Interviewer: The target is the addiction module toxin RelE, from the Patescibacteria group: MPYHAEFSDEFRELLQDLLKRNRVLHSRLAREIRKIIANPGVGKPLRHSLKFYRRTHVGSFVLLYEIVGRIVRFLDFDHHDKIYKK

The starting nanobody, numbered sequentially, is: EVQLLESGGGLVQAGDSLRLSCAASGRTDSIKAMGWFRQAPGKEREFVAAISSSGSFTYYADSVKGRFTISRDNAKNTVYLQMNSLKPEDTAIYYCAAAKVMRPLRLPLEGAYDYWGQGTQVTVSS

Predicted starting complex, target first:
């Protein structure tokens, strides 16, 4: 049974901004998103207190997502130095 | 400066529903996420639910999933917490909070929030 992607409005804006600023990274992110939709288990779960979140890497950037039933929710994408900080 | 005012608290019986409201005023265009926290007597304040300013992202504490729903009215700068199937364990002061930065990883954390309301009491009797 296939998974479906969901994107928050905030994540869609992030993608649009990324396309303007860094076309290559945007292309790599899009490829990673397709890989995750095909096999959502490829990302690593975060610490126990955040057990519903998973992550993968695109270079030094982190893609954050979660799996809810048959839906993959893409949440955030930023440099590893920034994504865990306030 | 942003001000948050909670309303809708009260005394109810177990199994009842309540709807909390949080009205934001001031520089509300700076708000990127809003959330609810609660504090029972003698306990640390705990995360309840959060919603992005667009309304497209919501997140819930495990203890309230399926019973509570966070929502927002895009026109009114107001966030709601619909609390169904209330239990005595839900008794607490409920605080509204607002964040200038939306970071999903940090939304359950008090440190993510820049503005806080004064709280509204919810009491659920058995």
């Amino acid at each position: 049974m296939p998974y479906h992607a969901e994107f928050s409005d905030e994540f869609r804006e992030l993608l649009q901004d990324l396309l303007k600023r860094n076309r290559v990274l945007h292309s790599r992110l899009a490829r990673e998103i397709r890989k995750i939709i095909a096999n959502p288990g490829v990302g690593k779960p975060l610490r126990h207190s955040l057990k519903f979140y998973r992550r993968t890497h695109v270079g030094s950037f982190v893609l954050l997502y979660e799996i809810v039933g048959r839906i993959v929710r893409f949440l955030d994408f930023d440099h590893h130095d920034k994504i865990y900080k306030k | 400066e942003v001000q948050l005012l909670e309303s809708g608290g009260g005394l109810v019986q177990a199994g009842d529903s309540l709807r909390l409201s949080c009205a934001a005023s001031g520089r509300t265009d700076s708000i990127k996420a809003m959330g609810w926290f609660r504090q029972a007597p003698g306990k640390e304040r705990e995360f309840v639910a959060a919603i992005s300013s667009s309304g497209s992202f919501t997140y819930y504490a495990d203890s309230v999933k399926g019973r509570f729903t966070i929502s927002r009215d895009n026109a009114k700068n107001t966030v709601y917490l619909q609390m169904n199937s209330l239990k005595p364990e839900d008794t607490a002061i409920y605080y509204c909070a607002a964040a200038k930065v939306m970071r999903p990883l940090r939304l359950p954390l008090e440190g993510a929030y820049d503005y806080w309301g004064q709280g509204t009491q919810v009491t659920v009797s058995s």

Designer: Every structure and change in binding here is predicted, not measured.

Interviewer: What do F57D, M102F and P108G do together?

Designer: Binder F57, in CDR2, rests against target R73 and L75, while M102 and P108 in CDR3 make no lasting contact. Predicted binding is stronger, making this the current lead. D57 forms a salt bridge with R73, despite nearby target acids E10 and E66. F102 meets E10, and G108 grazes target L50. Charge pairing may help, but no swap is isolated.

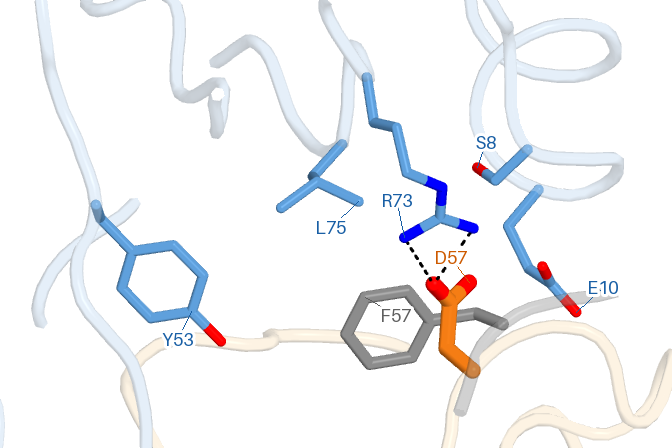
F57D, with the old side chain gray, the new one orange, and target residues including E10, R73 and L75 blue. Each close-up shows one of several predicted models, with close polar atoms joined by dashes; the text counts only contacts that most of the models share.

Interviewer: And R103Y, L105P and G111D, in CDR3?

Designer: R103 pairs with target D76 and D78. L105 nestles among target L46, H48, Y53, L64 and Y84, its backbone hydrogen-bonding to H48. G111 brushes target K86. Predicted affinity falls sharply, with no reliable placement. Tyrosine lacks the positive charge and proline the backbone NH, so either could be responsible.

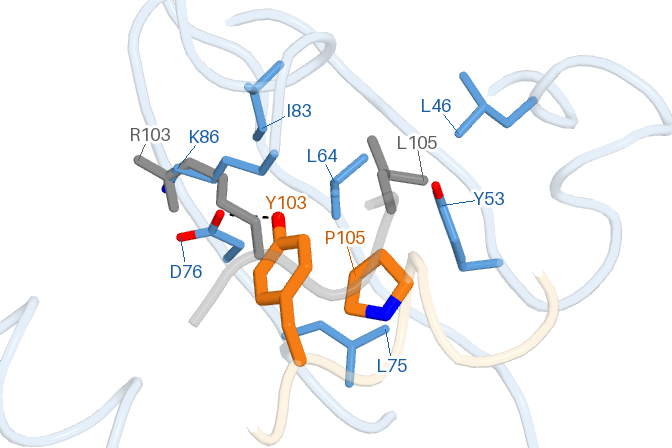
L105P and R103Y near target L46, Y53, L64 and D76.

Interviewer: What about S56D?

Designer: This CDR2 serine lightly touches target S8, D9, E10 and R73. The mutant is predicted to bind worse. D56 sits near D9, suggesting repulsion, and binder S54 loses its backbone hydrogen bond to E10.

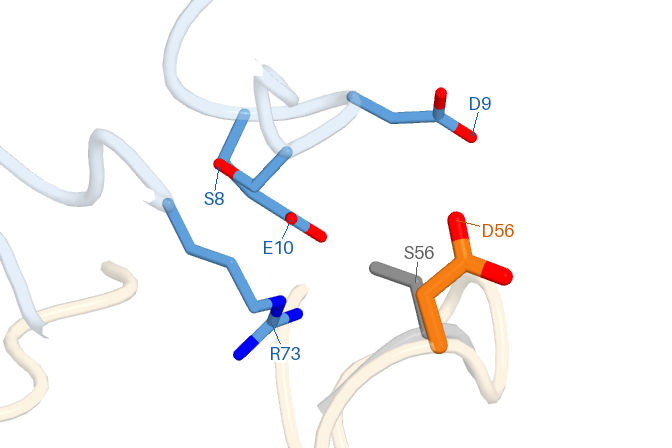
S56D beside target S8, D9, E10 and R73.

Interviewer: How do S53G and D114N fare?

Designer: S53 in CDR2 grazes target E10, and D114 in CDR3 forms a salt bridge with target K86. Predicted affinity is essentially unchanged, so the current lead stays. G53 gains a backbone hydrogen bond to E10 while N114 loses the bridge, perhaps an even trade.

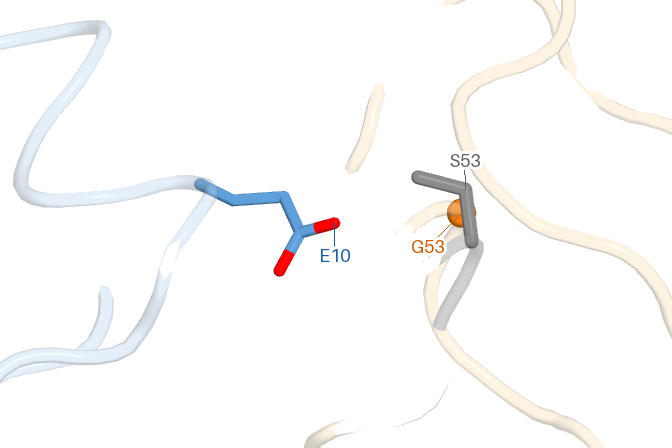
S53G beside target E10.

Interviewer: Suppose the swap is Y59L.

Designer: Y59 in CDR2 lies against target L50 and K51. This mutant is much less likely to bind, by the model, which finds no dependable pose. The contacts don't reveal why.

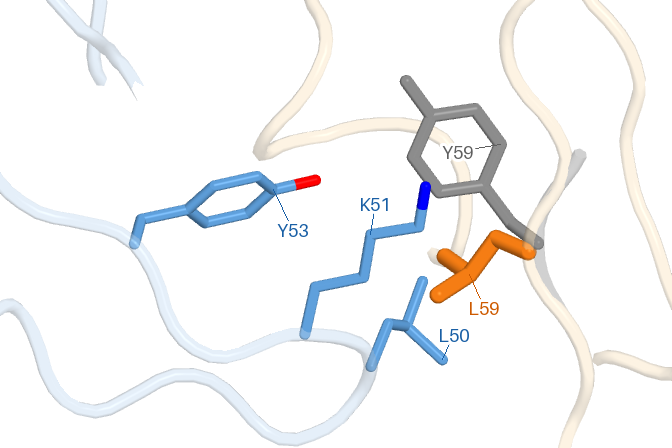
Y59L laid onto the earlier pose, near target L50, K51 and Y53.

Interviewer: What happens with P104I and L105I?

Designer: P104 touches target L64 and D76, and L105 occupies the neighboring hydrophobic patch. The pair is strongly disfavored by the calculation, and its position is uncertain. Losing proline's rigidity or branching closer to the backbone may distort CDR3.

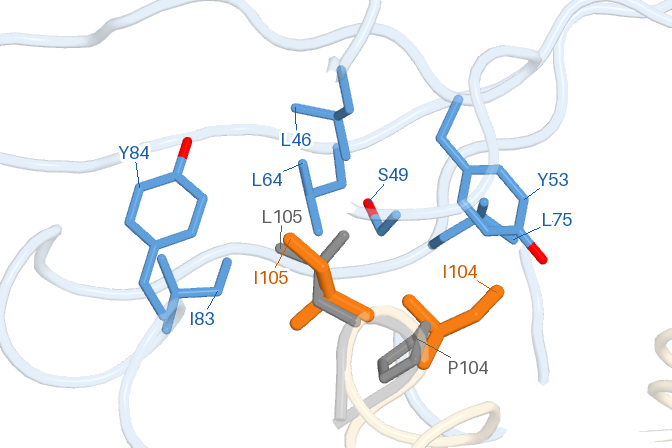
L105I and P104I among target L46, Y53, L64 and Y84.

Interviewer: Take S53L, D57F and A112K.

Designer: S53 skims target E10, D57 pairs with target R73, and A112 in CDR3 skims target K86. Predicted binding is far weaker, without a credible pose. Phenylalanine cannot keep the salt bridge, but the starting design accommodates it, so the other swaps may contribute.

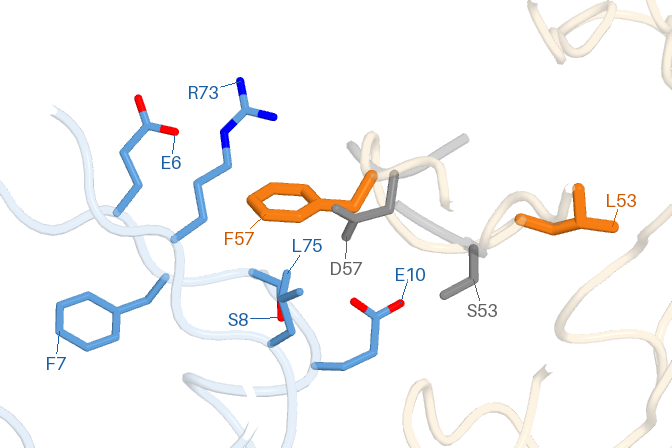
D57F and S53L near target E10, R73 and L75.

Interviewer: And R106I alone?

Designer: R106 in CDR3 leans on target Y84 and K85. Predicted affinity rises, and this becomes the current lead. I106 lies along target K85 and K86. It plausibly suits the lysines' hydrocarbon stems while removing a positive charge from beside their tips.

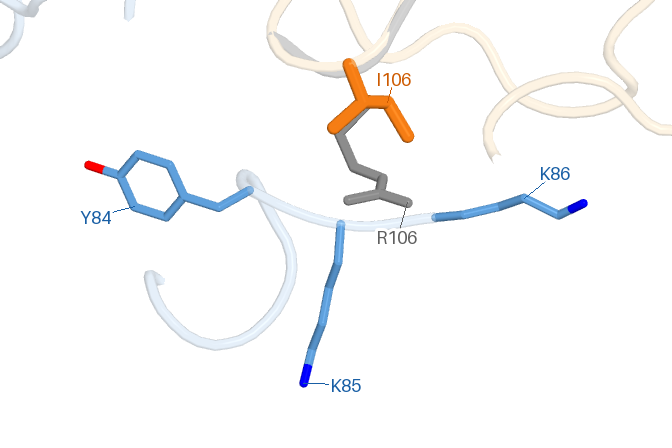
R106I against target Y84, K85 and K86.

Interviewer: What comes of Y59F with L105V?

Designer: Y59 contacts target L50 and K51, and L105's patch here includes target I83. The mutant is less likely to bind, by the model. F59 keeps K51 but loses L50, and V105 loses I83, although binder P104 gains a backbone hydrogen bond to target Y53. Reduced hydrophobic contact at either site could explain it.

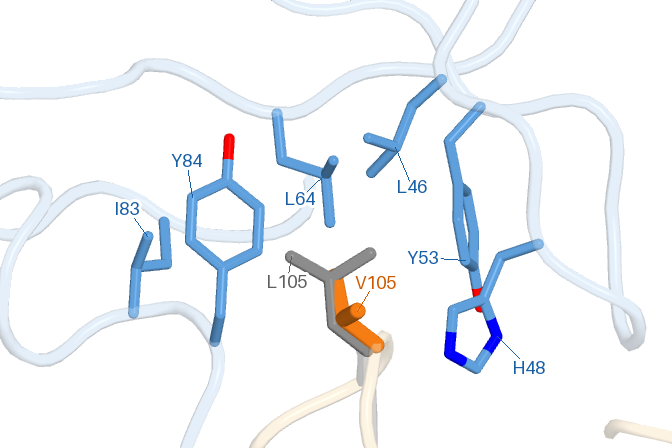
L105V among target L46, Y53, L64, I83 and Y84.

Interviewer: How about Y59L with G111K?

Designer: Y59 still rests on target L50 and K51, and G111 just reaches target K86. The combination is favored by the calculation and becomes the current lead. L59 keeps both contacts, K111 only brushes K86, and binder L105 loses its packing against target H48, none of which explains the gain. Since Y59L alone fares badly earlier, its effect apparently depends on context, here binder I106 and K111.

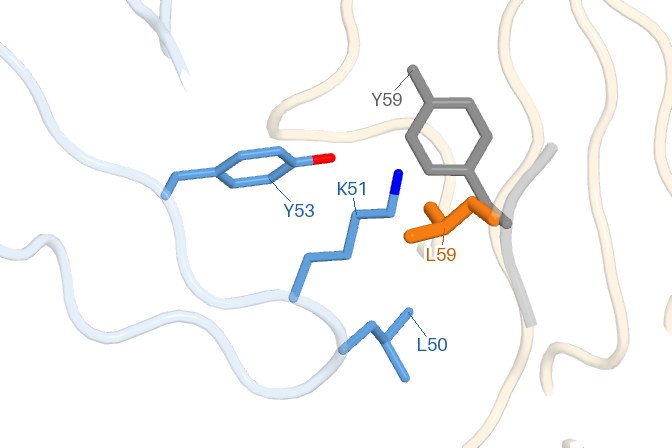
Y59L beside target L50, K51 and Y53.

Interviewer: Then L59Y with I106A?

Designer: L59 meets target L50 and K51, while I106 spans target Y84, K85 and K86. This mutant is predicted to bind much worse. Y59 retains those contacts, but A106 hardly reaches the lysines, and binder K65 loses a hydrogen bond to L50's backbone. Alanine is probably too short, though the swaps aren't separated.

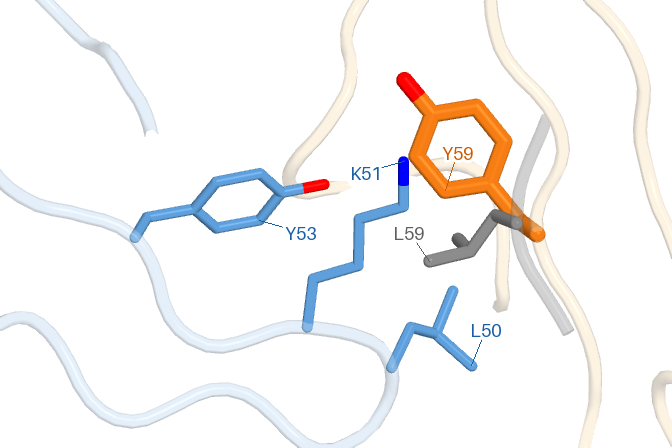
L59Y beside target L50, K51 and Y53.

Interviewer: What does Y113F do?

Designer: Y113 in CDR3 has only a glancing contact with target K86. Predicted affinity drops steeply, and the nanobody shifts. F113 makes no lasting contact, and binder S54 loses target D9 and E10, while binder L59, Y60 and D62 find contacts around target S49 and Y53. The hydroxyl may support the loop's shape, but that is a guess.

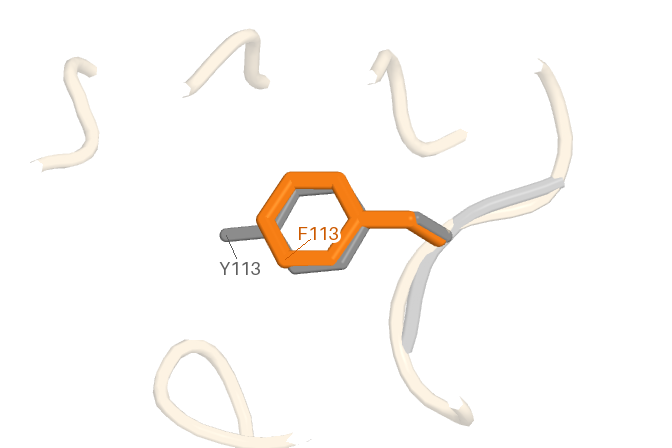
Y113F with the old binder laid onto the new pose, and no target residue close enough to draw.

Interviewer: And S53H with R103Y?

Designer: S53 grazes target E10. R103 bridges to target D76 and D78 and touches I83 and K85. The calculation heavily disfavors the mutant and cannot place it reliably. Lost charge pairing is a likely cause, though histidine could also crowd CDR2.

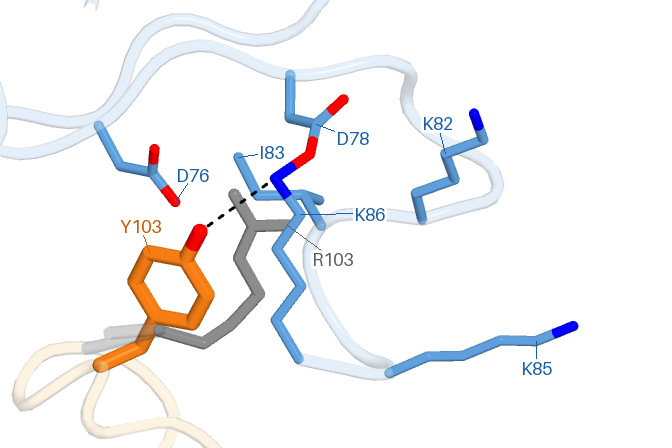
R103Y near target D76, D78, I83 and K85.

Interviewer: Consider T58M, R103Y and G108V.

Designer: The backbone of T58 in CDR2 hydrogen-bonds to target K51, R103 holds the target aspartates, and G108 skims target L50. Predicted binding is much weaker, with no trustworthy pose. R103Y recurs in such losses, which casts suspicion on it, but it never appears alone.

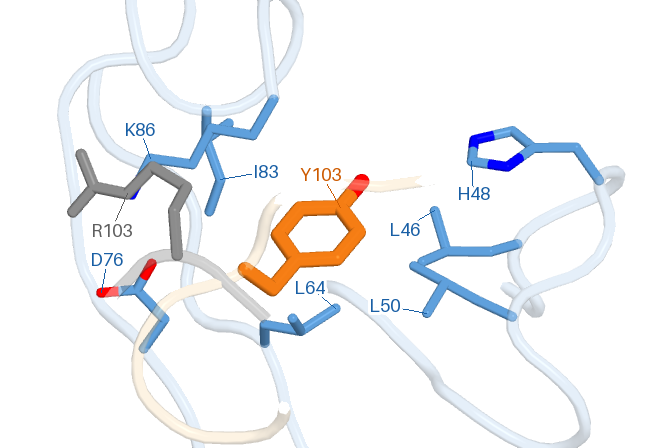
R103Y amid target L64, D76, I83 and K86.

Interviewer: What about R103K, P104G and L105M?

Designer: These CDR3 neighbors cover the target's aspartates and its hydrophobic patch around L64. The mutant is far less likely to bind, by the model, and its pose is unresolved. Keeping a positive charge isn't enough here. Lysine lacks arginine's broad hydrogen-bonding head, and glycine and methionine may loosen the loop.

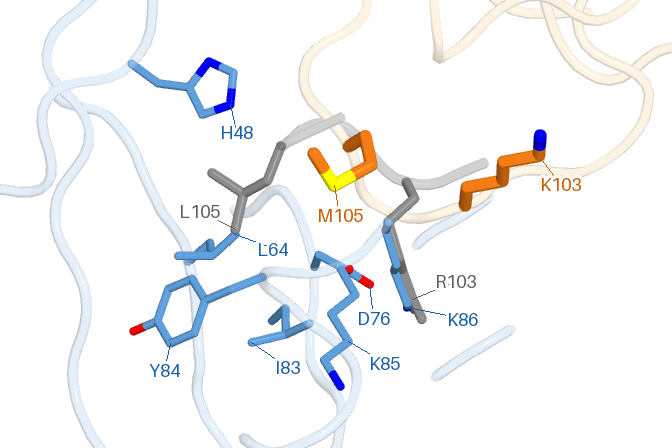
L105M and R103K near target L64, D76, I83 and Y84.

Interviewer: And S53R, F102I and Y113H?

Designer: F102 lies against target E10, which S53 grazes, and Y113 brushes target K86. Predicted affinity falls a long way, and the pose moves. None of the new residues keeps a stable contact, and binder S54 again loses D9 and E10. The resemblance to Y113F suggests that replacing Y113 contributes.

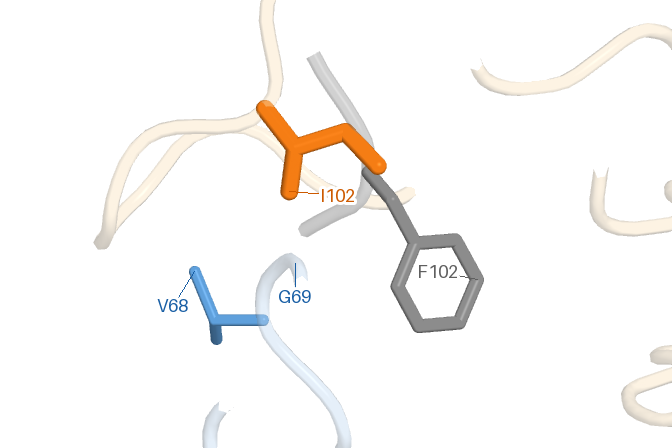
F102I with the old binder laid onto the new pose, near target V68 and G69.

Interviewer: Which design comes out best?

Designer: The one carrying F57D, Y59L, M102F, R106I, P108G and G111K. It is predicted to bind far better than the start, with moderate confidence in its interface.

Its sequence is: EVQLLESGGGLVQAGDSLRLSCAASGRTDSIKAMGWFRQAPGKEREFVAAISSSGSDTLYADSVKGRFTISRDNAKNTVYLQMNSLKPEDTAIYYCAAAKVFRPLILGLEKAYDYWGQGTQVTVSS

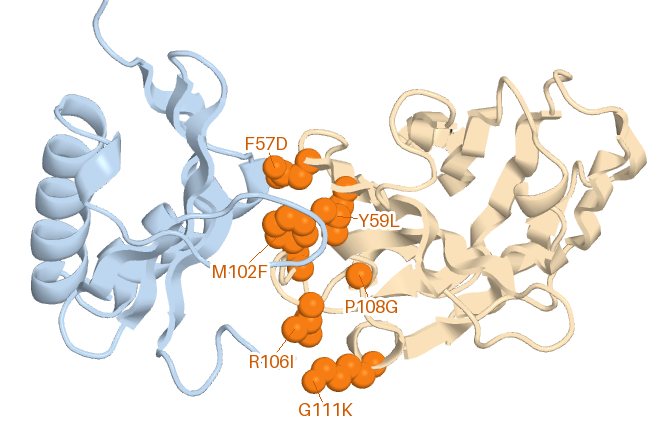
The final complex, with the target pale blue, the binder pale orange and side chains that differ from the start as orange spheres.

Interviewer: So what does this target want from a binder?

Designer: The predictions favor a CDR3 with arginine at 103 for target D76 and D78, proline at 104, and leucine at 105 among target L46, Y53, L64, I83 and Y84, though these are only ever changed in combination. A sizable hydrophobic residue at 106 suits target K85 and K86, and binder Y113 is best retained despite its slight contact.

In CDR2, they favor small polar residues such as S52 and S54 facing target E10, which binder F102 also covers, and aspartate at 57 opposite target R73. Leucine at 59 suits target L50 and K51, but is favored only alongside binder I106 and K111. They argue against an acid at 56 beside target D9 and, less certainly, against bulk at 53, alanine at 106, or reshaping binder positions 103 to 105.